# Fitting a helical minibinder to a DUF3168 domain-containing protein

A surface that mixes aromatic rings and aliphatic side chains with acidic groups and exposed backbone poses a twofold chemical problem. A binder must cover the nonpolar atoms while giving the polar ones either a hydrogen-bonding partner or continued access to water. The site considered here, on a DUF3168 domain-containing protein from Pseudomonadota, presented this mixture across helix, strand and loop.

Target sequence: MTESQIYSLIGDLAGGQVYPYVVPLNAQGEPSVSPPWVVFTVVSEVFGDTLCGPAEENSTLQIDVYSRTTDEARSIREQVATALESLQFTQLNKTNGYETDTGLYRATLEIQSQQ

Starting minibinder, 74 residues: SKEEEIEELFEKLRDAQERIAEHQARFERKKKALLREGDFDGLARAREEAEEAVEKYSERLAVYNRELKEVNAR

Predicted structure:
């Protein structure tokens, strides 16, 4: 999976506030947009530790949804999961968090695929 | 192609993010040393340097994110 594929599927969610790698920042390094927003990162890993198997490439997509409320963050995460149903993935994990410095709730979706 | 333009923008966005992270990490290391020494003038200078770098690359993030939305909408 690629950033282009992901962005084409989810880029309109959260009112169009979907960003790769990092949320837009001001000069002080603080977010320059208001919640809700979505940040996503694609990371590829190669597995080659089996004695009998060829090396396999596994891609991990991490998506973090930030909002002032848990309910909104989790709702947008479900919209993301629905939008990504066309991807063939092997694992899907959901976790939740809270950013004490900003007072924002985080809903994380982690998707793995083998390519 | 549209996909190639978008992928180039993602590379630029990733690079800008990495530069911001590098400058922030460098500042945090300098901050720890300068506070230990009590060098508050040095701390002010290090903070200003980091903020100038972060501003530069944050402006690039804004440009590339705007272009990304425009290309994707075509």
């Amino acid at each position: 999976m690629t950033e282009s594929q992901i962005y084409s599927l989810i880029g309109d969610l959260a009112g169009g506030q979907v960003y790769p790698y990092v949320v837009p920042l001001n000069a002080q390094g603080e977010p320059s947009v208001s919640p809700p927003w979505v940040v996503f990162t694609v990371v590829s890993e190669v597995f080659g530790d089996t004695l009998c198997g060829p090396a396999e490439e596994n891609s991990t997509l991490q998506i973090d949804v930030y909002s002032r409320t848990t309910d909104e963050a989790r709702s947008i995460r479900e919209q993301v999961a629905t939008a990504l149903e066309s991807l063939q993935f092997t694992q899907l994990n959901k976790t939740n968090g809270y950013e004490t410095d900003t007072g924002l709730y985080r809903a994380t979706l982690e998707i793995q695929s083998q390519q | 192609s549209k996909e190639e333009e978008i992928e180039e923008l993602f590379e630029k966005l990733r690079d800008a993010q990495e530069r911001i992270a590098e400058h922030q990490a460098r500042f945090e290391r300098k901050k720890k040393a300068l506070l230990r020494e009590g060098d508050f003038d040095g701390l002010a200078r290090a903070r200003e340097e980091a903020e100038e770098a972060v501003e530069k690359y944050s402006e690039r993030l804004a440009v590339y994110n705007r272009e990304l939305k425009e290309v994707n909408a075509r």

All structures and binding effects described below were inferred by computation, and none was observed experimentally. Each candidate was made from the current lead, the best design up to that point, and compared with it.

## Phe10Leu + Asn65Ser

As a result of Phe10Leu + Asn65Ser, predicted affinity decreased. In the binder's first helix, Phe10 had lain against target Glu3, Ser4, Tyr7, Pro20, Tyr21 and Phe40; leucine no longer reached Tyr21 or Phe40. In the second helix, Ser65 only grazed target Tyr19, on which asparagine had rested. New hydrogen bonds from binder Gln17 to the target backbone apparently did not offset the lost packing, although neither replacement could be blamed individually. The starting design remained the lead.

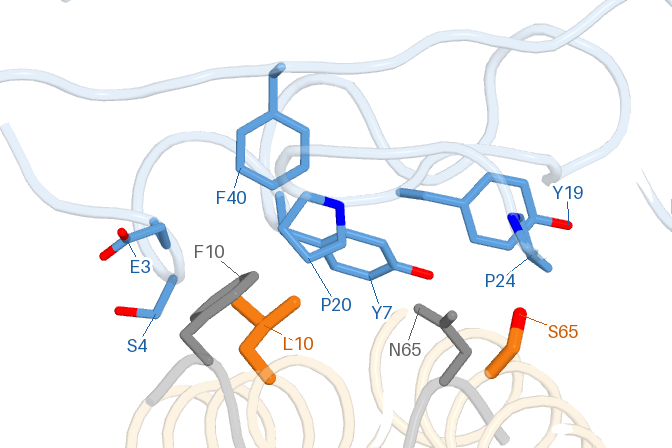
Phe10Leu + Asn65Ser, with old side chains in gray, new ones in orange and target residues, including Tyr7, Tyr19, Pro20 and Phe40, in blue. Dashes in these pictures mark polar contacts in a single prediction; a bond that most other predictions lack is treated as absent in the text.

## Lys69Arg

In the presence of Lys69Arg, modelled binding appeared essentially unaffected. Lys69, in the binder's second helix, had hydrogen-bonded to the backbone of target Gly16. Arginine lay against that glycine, bonded to the backbone of target Gly11 and formed a salt bridge with target Asp12. The cost of desolvating these groups may have cancelled the benefit of pairing them, and lysine was kept.

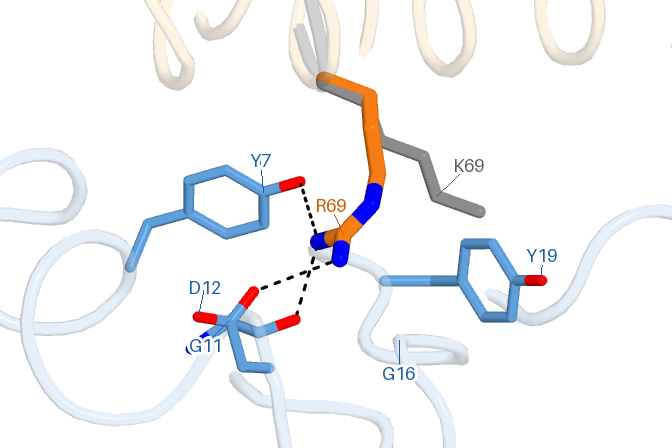
Lys69Arg beside target Gly11, Asp12 and Gly16.

## Leu68Ser + Lys69Ile

The Leu68Ser + Lys69Ile candidate was assessed next, and its predicted binding was far weaker than that of the current lead. It could not be placed reliably on the target and was discarded. Serine removed the hydrocarbon with which binder Leu68 had covered target Tyr7 and Pro20, while isoleucine could not reproduce the lysine's hydrogen bond to target Gly16. Either loss may have contributed.

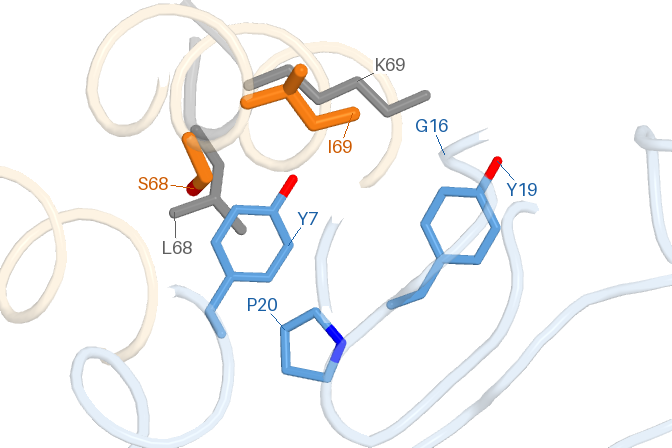
Leu68Ser + Lys69Ile with target Tyr7, Gly16, Tyr19 and Pro20.

## Phe10Ile

Set against the current lead, the Phe10Ile candidate was predicted to bind more tightly. Isoleucine retained target Glu3, Pro20 and Tyr21 as neighbours but relinquished Ser4, Tyr7 and Phe40. Meanwhile, binder Glu7 gained hydrogen bonds to the target's Glu3 backbone and Ser4 side chain, and binder Ser58 bonded to the backbone of target Asn26. The compact, beta-branched residue may have let the helices settle more favorably while preserving the Tyr21 contact that leucine had lacked. This candidate became the lead.

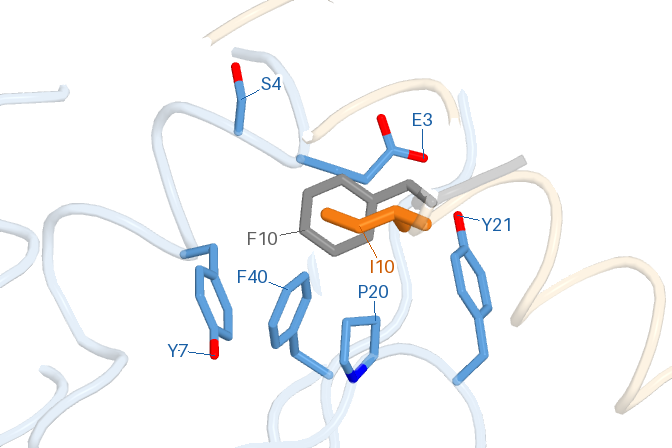
Phe10Ile among target Glu3, Ser4, Tyr7, Pro20, Tyr21 and Phe40.

## Glu7Asp

Relative to the current lead, Glu7Asp made the computed interaction neither stronger nor weaker. The shorter acid in the first helix kept the hydrogen bonds to target Ser4, lost the bond to the backbone of target Glu3 and remained near that residue's negative charge. Either carboxylate seemed adequate, and glutamate stayed.

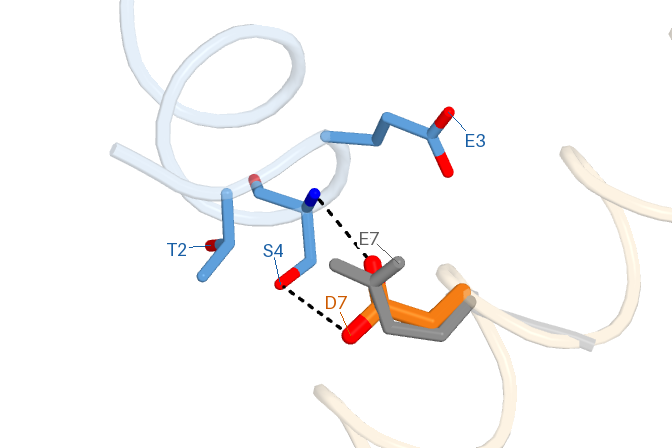
Glu7Asp beside target Thr2, Glu3 and Ser4.

## Ile6Asn

With Ile6Asn, predicted affinity fell. Ile6, in the binder's first helix, had rested against target Ser4, and asparagine added a hydrogen bond to that contact. However, neighbouring binder Glu7 lost its bonds to the target's Ser4 side chain and Glu3 backbone. The new amide may thus have competed with an existing polar network, and it was not retained.

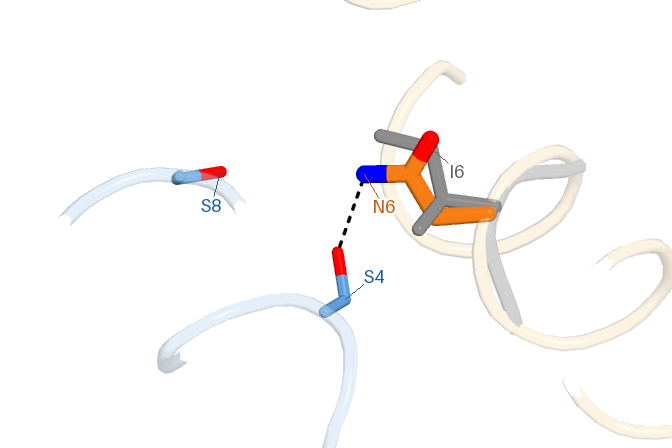
Ile6Asn with target Ser4 and Ser8.

## Gln17Val + Asn65Phe

In the presence of Gln17Val + Asn65Phe, modelled binding appeared greatly diminished. Valine preserved the first helix's contact with target Val22, while phenylalanine spread from target Tyr19 onto Pro20, Val22 and Pro24. Binder Arg14 also gained a salt bridge to target Glu3. Yet binder Ile10 parted from target Pro20, binder Ile20 left target Leu25, and binder Glu7 lost a backbone partner. The ring may have gained its contacts by displacing the first helix, but its effect was not separated from valine's. Both were discarded.

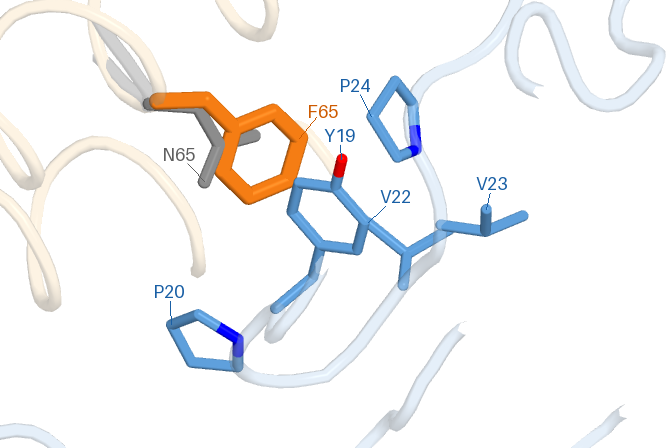
Asn65Phe with the target segment from Tyr19 to Pro24.

## Glu51Asp

When the Glu51Asp candidate was assessed, its predicted binding was on par with that of the current lead. Both acids, in the second helix, scarcely reached target Ala27, consistent with a peripheral position. Binder Ile20 lost contact with target Leu25 at no evident cost, and the lead was unchanged.

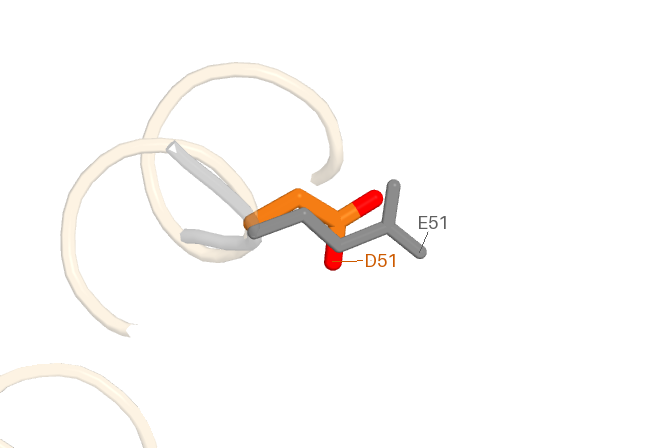
Glu51Asp, with no target residue near enough to be drawn.

## Glu3Arg + Arg14Leu

Compared with the current lead, the Glu3Arg + Arg14Leu candidate was predicted to bind far more weakly. Direct contacts at these first-helix positions explained little: binder residue 3 still only brushed target Ser4, and leucine lay against target Tyr21 as arginine had. Binder Glu7, however, lost its hydrogen bonds to target Glu3 and Ser4. The altered charges may have disturbed this network indirectly, and neither replacement was kept.

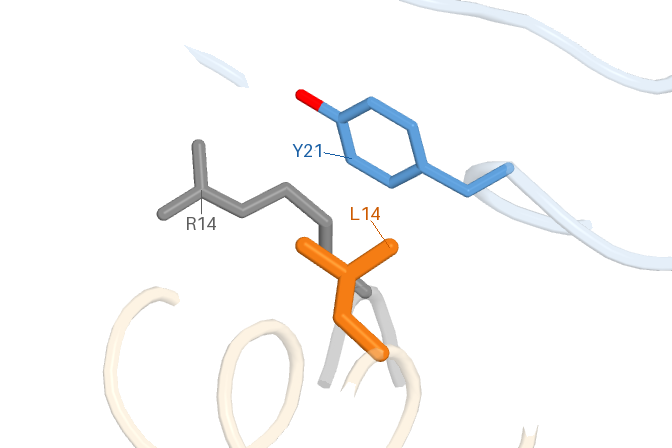
Arg14Leu beside target Tyr21.

## Arg14Trp + Glu55Met

Relative to the current lead, Arg14Trp + Glu55Met made the computed interaction much weaker. Tryptophan still met target Tyr21, and methionine, in the second helix, still met target Ala27, so the added hydrophobicity recruited no new partner. Binder Glu7 and Ser58 lost hydrogen bonds to the target backbone, and binder Leu61 left target Leu25. The pair was rejected. Both candidates lacking binder Arg14 had fared badly, suggesting a role for it, although each carried a second replacement.

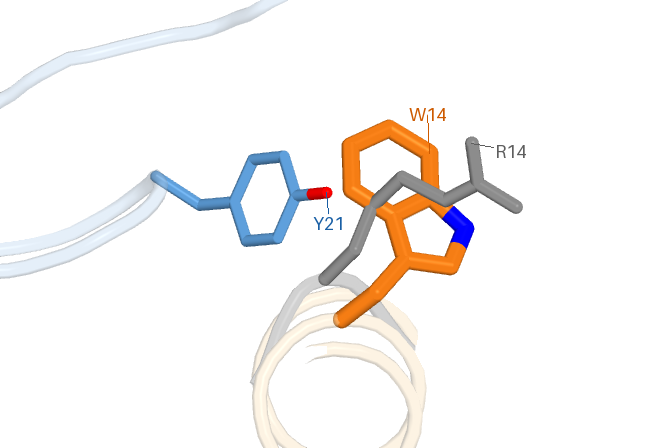
Arg14Trp beside target Tyr21.

## Gln17Lys + Asn72His

As a result of Gln17Lys + Asn72His, predicted affinity increased. Where glutamine had touched target Val22, lysine also lay along target Tyr21 and hydrogen-bonded to its backbone. Near the end of the second helix, histidine kept asparagine's contact with target Tyr7, extended to Ser8 and hydrogen-bonded to Asp12. An imidazole offers both a flat face and polar nitrogens, which plausibly suited this mixed patch. The individual contributions were unresolved, and both replacements joined Phe10Ile in the lead.

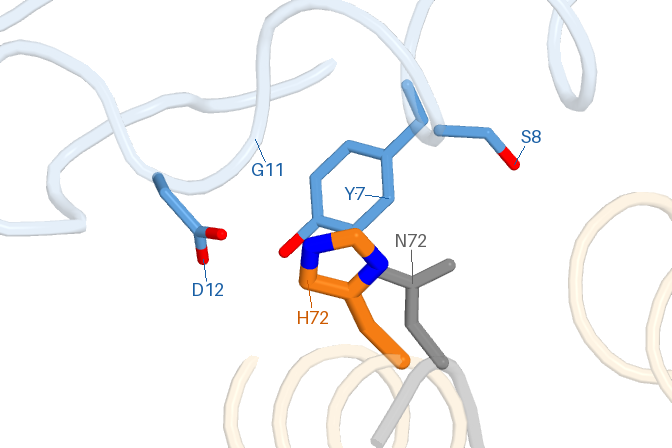
Asn72His with target Tyr7, Ser8, Gly11 and Asp12.

## Glu7Asp revisited

With Glu7Asp in the new lead, modelled binding appeared largely unaffected. Glutamate now reached target Thr2 as well as the target's Glu3 backbone; aspartate gave up those hydrogen bonds but held onto target Ser4. This again suggested that engaging the serine sufficed, and the replacement was not adopted.

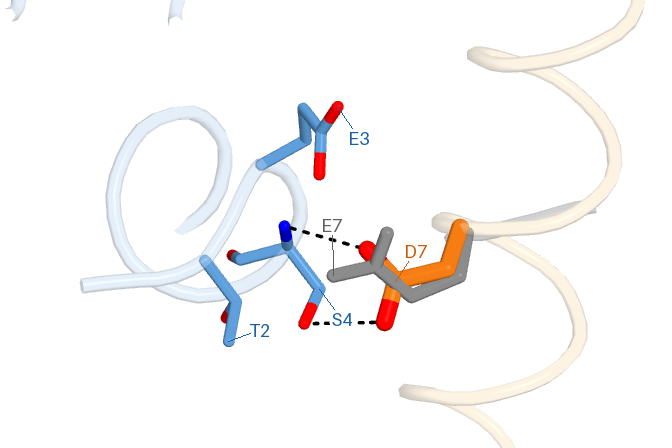
Glu7Asp with target Thr2, Glu3 and Ser4.

## Asn65His

For the Asn65His candidate, predicted binding was comparable to that of the current lead. Histidine preserved the contact with target Tyr19, added target Pro24 and hydrogen-bonded to the backbone of target Val22. These gains may merely have repaid the cost of burying a polar ring. Asparagine remained.

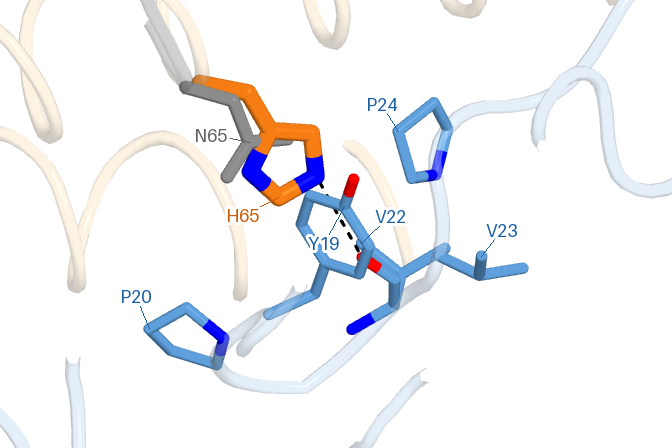
Asn65His near target Tyr19, Val22 and Pro24.

## Leu61Phe + Leu68Phe

Against the current lead, the Leu61Phe + Leu68Phe candidate was predicted to bind far less tightly. In the second helix, binder Leu61 had fitted against target Val22 and Leu25, and binder Leu68 against target Tyr7 and Pro20. No dependable arrangement emerged for the new complex, so crowding by one or both rigid rings remained a conjecture. The leucines were kept.

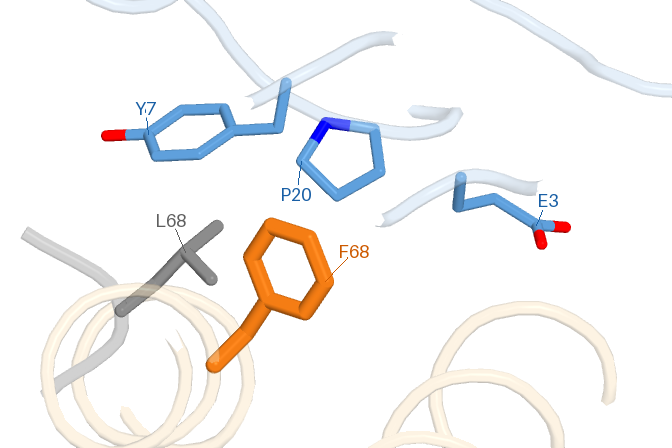
Leu68Phe with target Glu3, Tyr7 and Pro20.

## Ser58Glu + Lys69Ala

Relative to the current lead, Ser58Glu + Lys69Ala weakened the computed interaction sharply. Ser58, in the binder's second helix, had hydrogen-bonded to the backbone of target Leu25 and Asn26, whereas binder Lys69 by now only skimmed the target. Neither new residue held a stable contact, and binder Glu7 also lost hydrogen bonds. Glutamate is longer than serine and cannot normally donate a hydrogen bond, making it the likelier cause, though it was not tested alone. The pair was set aside.

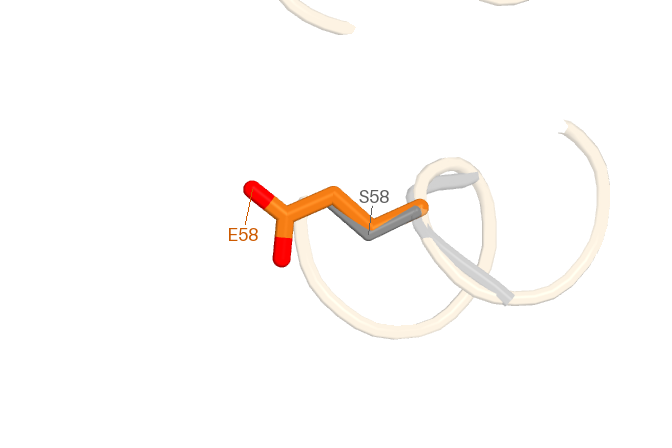
Ser58Glu, with the old binder superimposed on the new pose and no target residue close enough to be drawn.

## Lys17Ala

Following Lys17Ala, predicted affinity held. Alanine still touched target Val22 but lost both the packing and the backbone hydrogen bond at target Tyr21. Those lysine contacts therefore seemed dispensable, pointing to binder His72 as the more probable source of the earlier paired gain. The lead retained lysine.

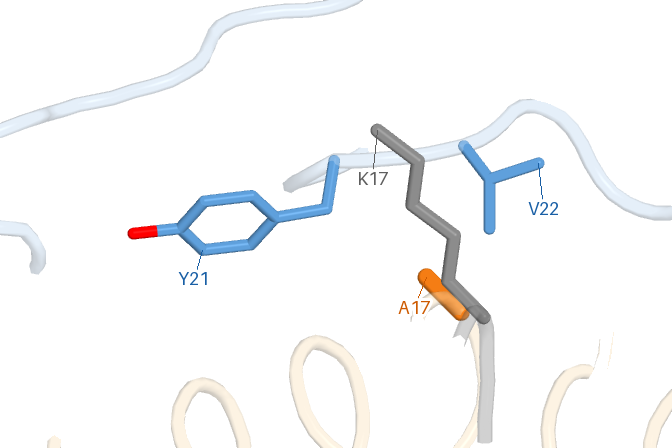
Lys17Ala beside target Tyr21 and Val22.

## Lys69Arg revisited

In the presence of Lys69Arg, modelled binding again appeared about the same. Unlike the loosely engaged lysine, arginine hydrogen-bonded to the target's Tyr7 and Gly11 backbone, rested on its Gly16 and formed a salt bridge with its Asp12. Binder His72, however, lost contact with target Ser8. Desolvation may again have offset the polar gains, and the replacement was not carried forward.

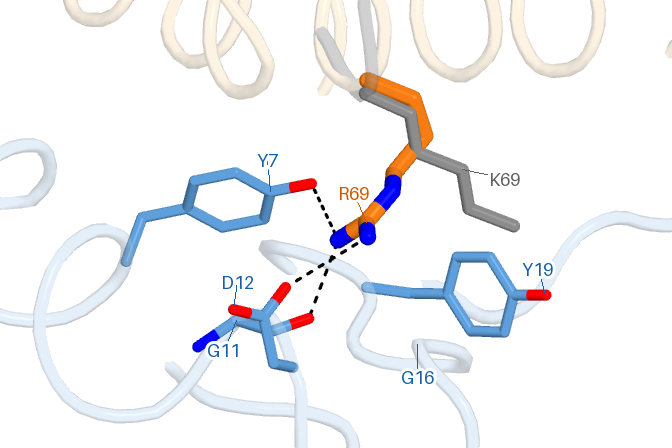
Lys69Arg among target Tyr7, Gly11, Asp12, Gly16 and Tyr19.

## Phe10Ile + Gln17Lys + Asn72His

The best design overall combined these three replacements. It was predicted to bind far better than the starting design, and its interface was modelled with confidence.

Final sequence: SKEEEIEELIEKLRDAKERIAEHQARFERKKKALLREGDFDGLARAREEAEEAVEKYSERLAVYNRELKEVHAR

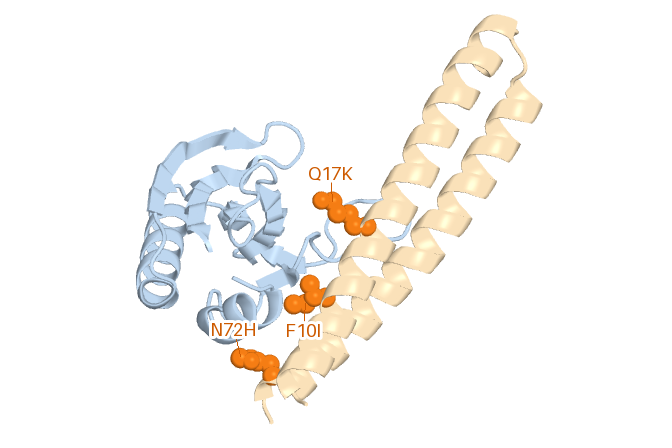
The whole final complex, with the target in pale blue, the binder in pale orange and the side chains of Phe10Ile + Gln17Lys + Asn72His as orange spheres.

The predictions favored a core of moderately sized aliphatic side chains: binder Ile10 on target Pro20 and Tyr21, binder Leu61 on target Val22 and Leu25, and binder Leu68 on target Tyr7 and Pro20. Around this core, they favored an acid at binder position 7 to engage target Ser4, with nonpolar Ile6 beside it, a small hydroxyl at position 58 for the target's loop backbone, and probably histidine at 72 to span target Tyr7 and Asp12. Binder position 17 accepted lysine or alanine, while extra polar contacts at 65 and 69 brought no clear predicted benefit.

The predictions argued against asparagine at binder position 6. On the less certain evidence of paired replacements, they also disfavored phenylalanine at 61, 65 or 68, serine at 68, glutamate at 58 and hydrophobic substitutes for binder Arg14. Added contacts were generally a poor exchange when the existing hydrogen bonds at either end of the site were lost with them.